A nanobody against a DUF5615 domain-containing protein

The starting design is a 118-residue nanobody that sits across helix, strand and loop residues of its target, a DUF5615 domain-containing protein from Candidatus Woesearchaeota. No experiments were used; all structures and binding effects are computational predictions.

Target sequence: MKLLTDENVATSVYNALLEENFDVKDIKAENLNGSSDKKVLDLAIKEKRIIITHDQDFANVLNQKVKHKGIILLRFRIQLPKIIINTLIHILKSKIKDKLENNVTIISEDKIKIHTNI

Starting nanobody: QVQLVESGGGLVRPGGSLRLSCAASGSIFSLFLMGWYRQAPGKQRELVARISLPGITKYADSVKGRFTISRDNAKNAVYLQMNSLKPEDTAVYYCNALILDGDPEEYWGQGTQVTVSS

The predicted pose of the binder on its target:
């Protein structure tokens, strides 16, 4: 499973994923700051990576049937990196991880919802 | 198959305390959201308290300051400490969990009776 953290995801989240031995790239660490959502999506498709982002605009993928390799939308009300890290790593290490590829998954403190593209 | 088993209910005088326990049994991979609901005779089931994986809690207004929810992820268990009990707290208390064993699925316990009376 390969991951890509969008520019708006805290560097501490990216570092925690690295420490847990995930194959993760970070838009900021790749010197791609200011990239459009389209460029981020194209990179993720090329490298077969699930995008992790706070950006609601990636939800438009569901309405427009745009190709992707998976998107995790972080919708936390309490945007402390420790809360996000704890929740995200638990999900990525659970059996639900097998449902994340090619799907749009919305994650918050008290919700997880998986949307399958048609 | 997952089963939620409640314990710790009973009869108690007003002002007293009870501790409810709920343990998940069977092949369990991830307990994402856990909580307690209650139902008095002739009333709808209502949320009492819930706790997310990182420990974010929510309480019904009627129990705030009196009830405390906690969880033990190593034991797959959730607890409800009920202090300053009132006759209006009399109900069947149900454990509830959202489990990440493939698709997210919601599970309910069979309930445990709590009766507060002199």

Numbering is sequential along each chain and follows no antibody scheme. In the binder's CDR1, F32 lies against target T87 and E109 through I112, L33 touches target D110, and S30 hydrogen-bonds to target H90. In CDR2, R50 forms a salt bridge with target D110, L53 meets target H90, P54 meets target I83 and N86, and I56 meets target I78. In CDR3, L100 and P104 rest on target I96, P104 also reaches target I112, and D103 pairs with target K99. Every replacement is made in the binder, on the running best.

Predicted binding strength for the R50Y, L53N and D103P variant is lower than for the starting design. The variant cannot be placed reliably on the target. It removes the charges that paired with target D110 and K99, along with the leucine against target H90, and any of these losses could be responsible.

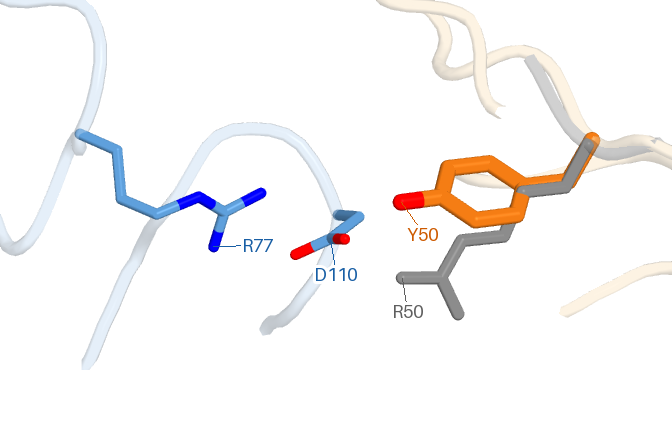
R50Y is laid onto the earlier pose near target R77 and D110, with the old side chain gray, the new one orange and target residues blue. Only one of the repeated predictions is pictured each time, with dashes for its possible hydrogen bonds; the text follows the consensus of the predictions, so the two can differ.

The F32S and L33M variant's computed affinity sinks below that of the starting design. Its position on the target is uncertain. Serine is too small to cover the surface that the phenyl ring occupied around target T87 and I112, although the methionine replacing the leucine beside target D110 may also contribute.

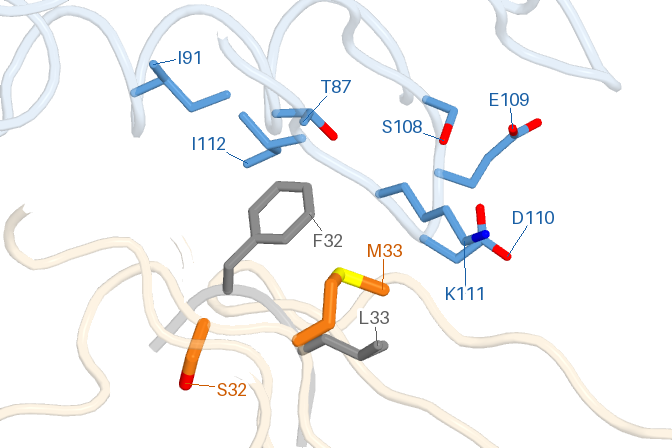
F32S and L33M are shown with target T87, I91 and S108 through I112.

F32R alone is predicted to make a poorer binder than the starting design. Again no dependable pose emerges. Arginine is large, so bulk alone seems insufficient here; a flexible, charged chain is probably a poor substitute for a flat, nonpolar ring.

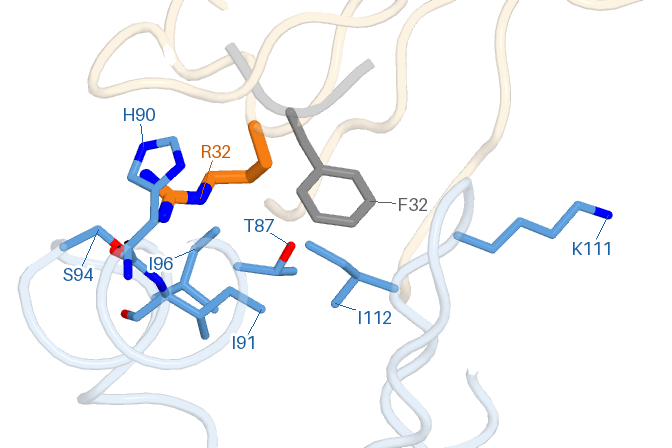
F32R is shown with target residues including T87, H90, I91, K111 and I112.

For L33A with P54V, modelled binding to the target is much higher, and this variant becomes the running best. A33 still touches target D110, while V54 keeps proline's contact with target N86 but not with I83. Nearby, binder R50 gains a hydrogen bond to the backbone of target D110, S52 meets target E109, and L98 meets target K111. The smaller alanine may let this target loop settle closer, but the two replacements are not tested apart.

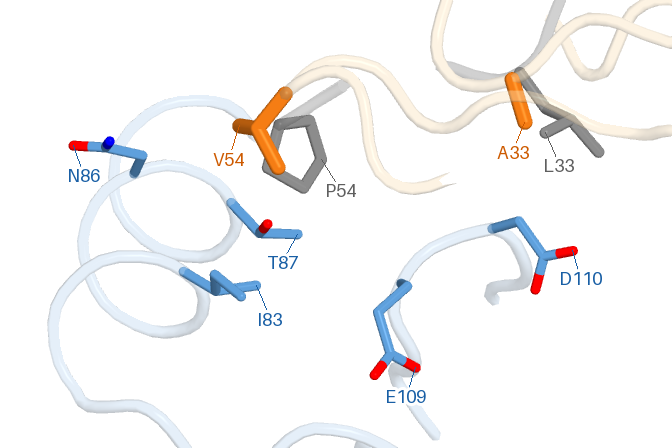
P54V and L33A are shown with target I83, N86, T87, E109 and D110.

The prediction for S30T, L53I and K58R is a gain in affinity, and all three are carried forward. T30 trades the hydrogen bond to target H90 for contact with target S94, while I53 stays against that histidine. In CDR2, R58 keeps the salt bridge that lysine was making to target D110, though it comes near the like charges of target R77 and K111. These contacts do not clearly explain the gain.

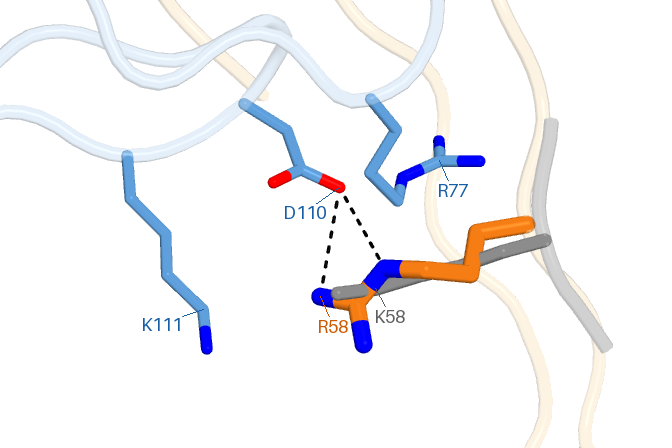
K58R is shown with target R77, D110 and K111.

Predicted binding strength for the P104F variant is far lower than for the running best. Proline lay against target I96, I112 and I114, whereas phenylalanine finds no lasting contact. The pose shifts, and binder D103 loses its salt bridge to target K99. This nonpolar patch seems to suit proline's compact shape, or the bend it gives CDR3.

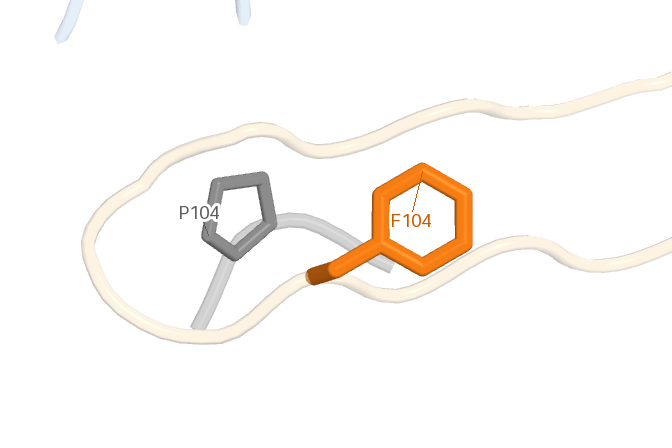
P104F is shown with the old binder laid onto the new pose and no target residue close enough to draw.

The T30K, A33H and R50K variant's computed affinity falls far below the running best. K30 gives up target S94 and only grazes target H90. H33 adds a hydrogen bond to the backbone of target D110, but K50 merely touches that aspartate, without arginine's salt bridge or hydrogen bond. Binder S52 and L98 also lose target E109 and K111, suggesting a looser fit along the whole loop.

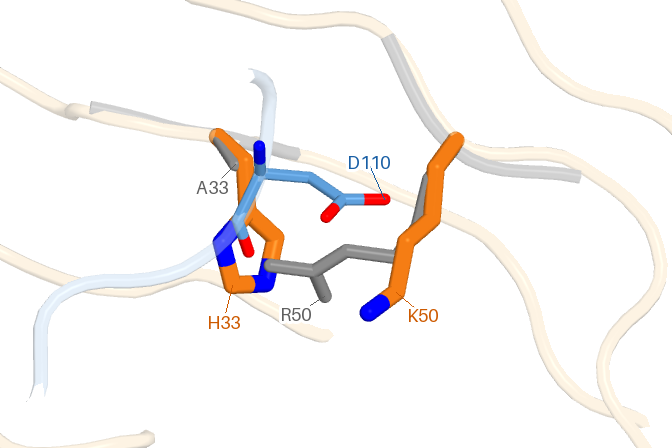
R50K and A33H are shown with target D110.

F32R with L98F is predicted to make a far poorer binder than the running best. F32 had been touching target T87, I91 and E109 through I112, and L98 in CDR3 touched target K111; the new contacts cannot be assigned reliably. F32R was already unfavorable alone, so the effect of L98F remains unknown.

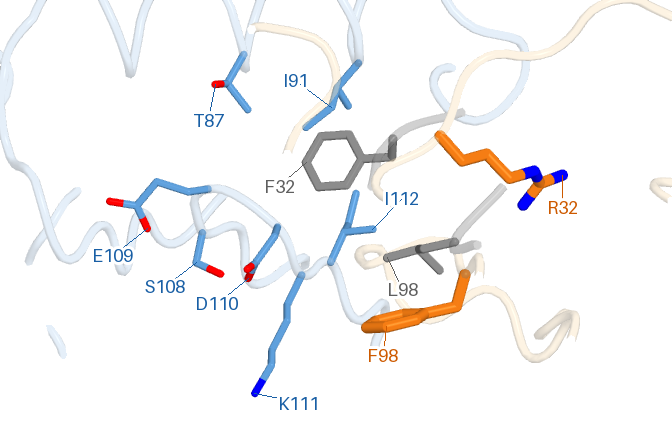
F32R and L98F are laid onto the earlier pose beside target T87, I91 and S108 through I112.

For F29G, modelled binding is higher, and the replacement joins the running best. Neither phenylalanine nor glycine at this CDR1 position holds a consistent contact with the target, so the contacts offer no explanation. Glycine might allow the loop a more favorable conformation.

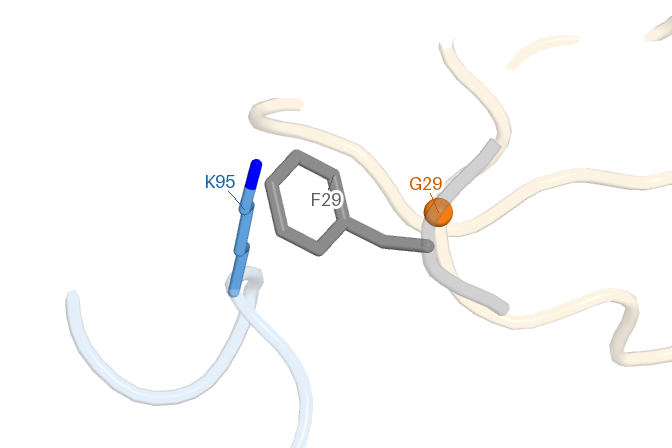
F29G is shown with target K95.

The prediction for F32D is a large loss in affinity, and the variant has no well-defined placement. Aspartate removes the ring that covered target T87, I91 and I112. In the old pose it would also bring a negative charge near target E109 and D110, plausibly adding repulsion to the cost of shedding water.

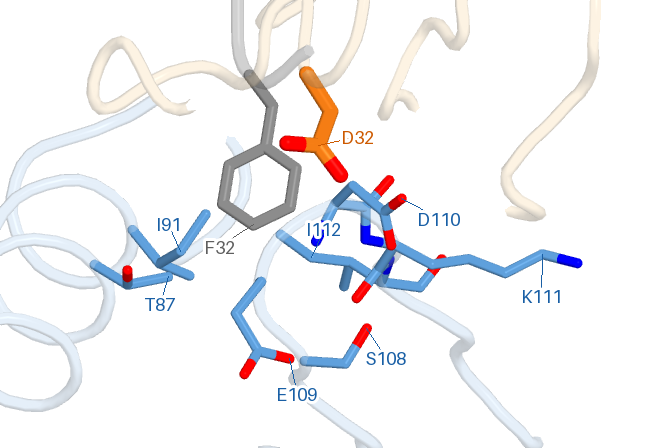
F32D is shown with target T87, I91 and S108 through I112.

Predicted binding strength for the F32T and P104I variant is far lower than for the running best. The modelled complex is too uncertain to interpret. Threonine offers much less surface than the CDR1 phenyl ring, and isoleucine lacks the backbone constraint of the proline against target I112 and I114. Either could account for the loss.

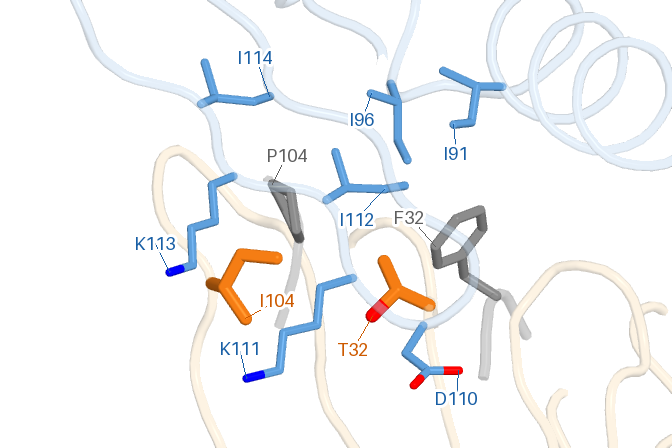
F32T and P104I are shown with target I91, I96 and D110 through I114.

The P104N variant's computed affinity drops below the running best. Asparagine touches target I96 and I112 and hydrogen-bonds to the latter's backbone, while binder L100 gains target I91. However, contact with target I114 disappears, as does a salt bridge between binder D101 and target K95. The new hydrogen bond apparently does not repay what is lost with proline.

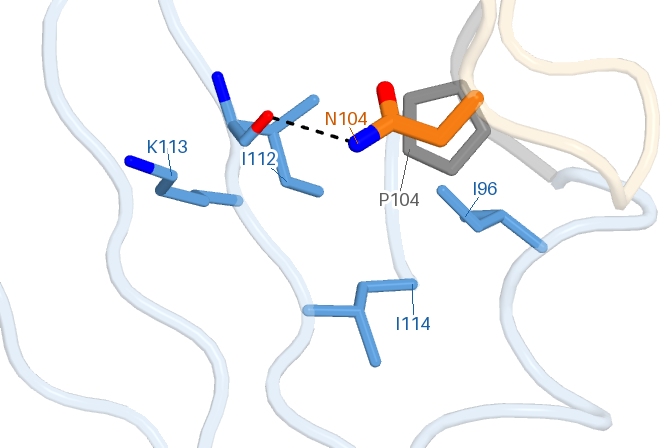
P104N is shown with target I96, I112, K113 and I114.

R50Y with I53L is predicted to make a far poorer binder than the running best, and no trustworthy pose results. Tyrosine cannot reproduce arginine's charge pairing with target D110. Since leucine at binder position 53 sat against target H90 in earlier designs, R50Y is the likelier cause, though it is not isolated.

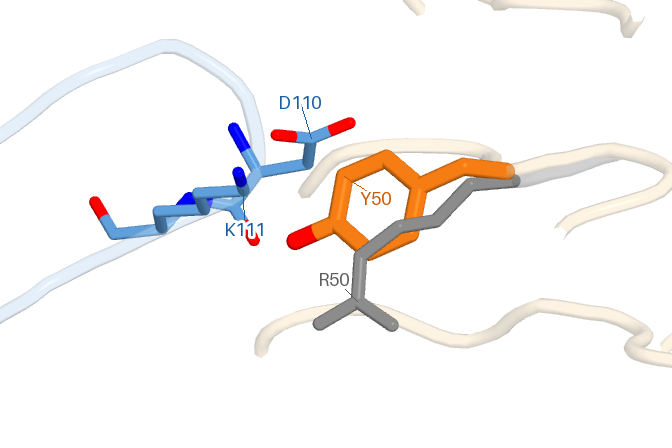
R50Y is laid onto the earlier pose beside target D110 and K111.

For I28D with G102E, modelled binding is higher, and both replacements are kept. In CDR1, I28 had no stable partner, whereas D28 forms a salt bridge with target K95. In CDR3, E102 only brushes target I96 and K99, much as glycine did, and binder R58 gains contact with target R77. Added negative charge plausibly suits this lysine-bearing helix, although each replacement's share is unknown.

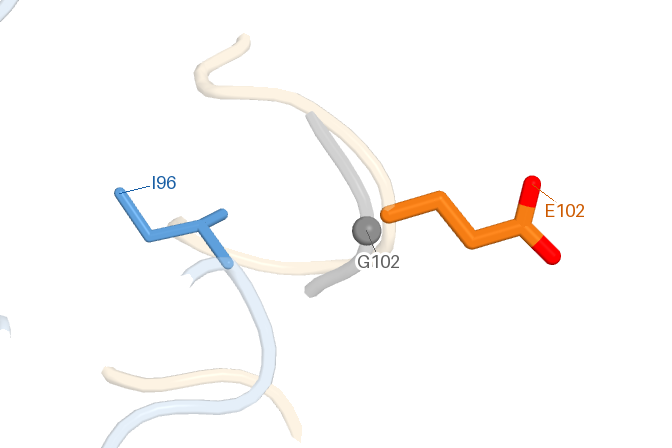
G102E is shown with target I96.

The prediction for D103I with P104E is a large loss in affinity. I103 reaches target I96, I112 and I114 but forfeits the salt bridge to target K99, and E104 keeps none of proline's contacts. Binder D28 and D101 both lose their salt bridges to target K95. Covering the nonpolar patch from a neighboring position does not appear to compensate.

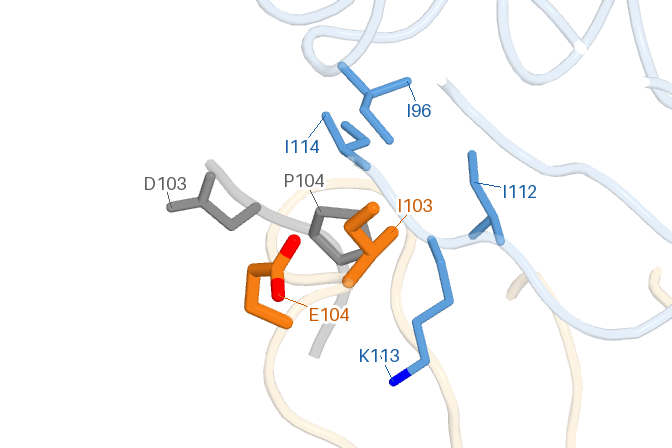
D103I and P104E are shown near target I96 and I112 through I114, with the old binder laid onto the new pose.

Predicted binding strength for the V54H and D103S variant is lower than for the running best. Where valine touched only target N86, H54 also hydrogen-bonds to its backbone and reaches target T87 and H90. Binder T30 gains target H90 too. But S103 loses the salt bridge to target K99 and only skims target I96, while binder I56 and L100 lose target I78 and S94. These losses seem to outweigh the additions.

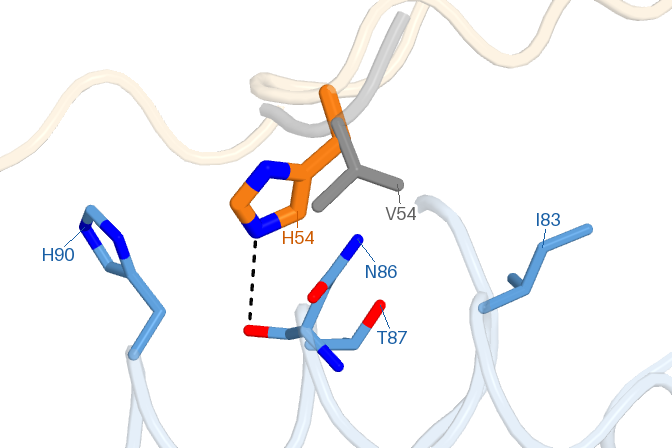
V54H is shown with target I83, N86, T87 and H90.

The best design overall carries I28D, F29G, S30T, L33A, L53I, P54V, K58R and G102E. It is predicted to bind far better than the starting design, and its interface is modelled with confidence.

Final nanobody: QVQLVESGGGLVRPGGSLRLSCAASGSDGTLFAMGWYRQAPGKQRELVARISIVGITRYADSVKGRFTISRDNAKNAVYLQMNSLKPEDTAVYYCNALILDEDPEEYWGQGTQVTVSS

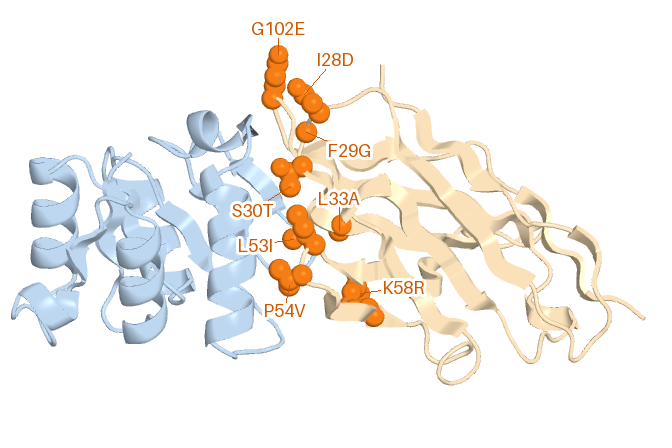
The final complex shows the target in pale blue and the binder in pale orange, with side chains that differ from the start as orange spheres.

Against this target, the predictions favor a binder that keeps the aromatic ring of F32 over target T87, I91 and E109 through I112, the arginine R50 on both the charge and the backbone of target D110, and the compact P104 against target I112 and I114. They also favor acidic binder residues at 28, 101 and 103, facing target K95 and K99. A small A33, branched nonpolar I53 and V54, and R58 belong to favorable combinations, while G29 helps on its own without a lasting contact.

The predictions disfavor polar or charged replacements of binder F32 and every tested replacement of P104. Variants that give up binder R50 or D103 also fare worse, though always alongside other changes. New hydrogen bonds or nonpolar contacts appear to be a poor trade when they cost the salt bridges to target D110, K95 or K99.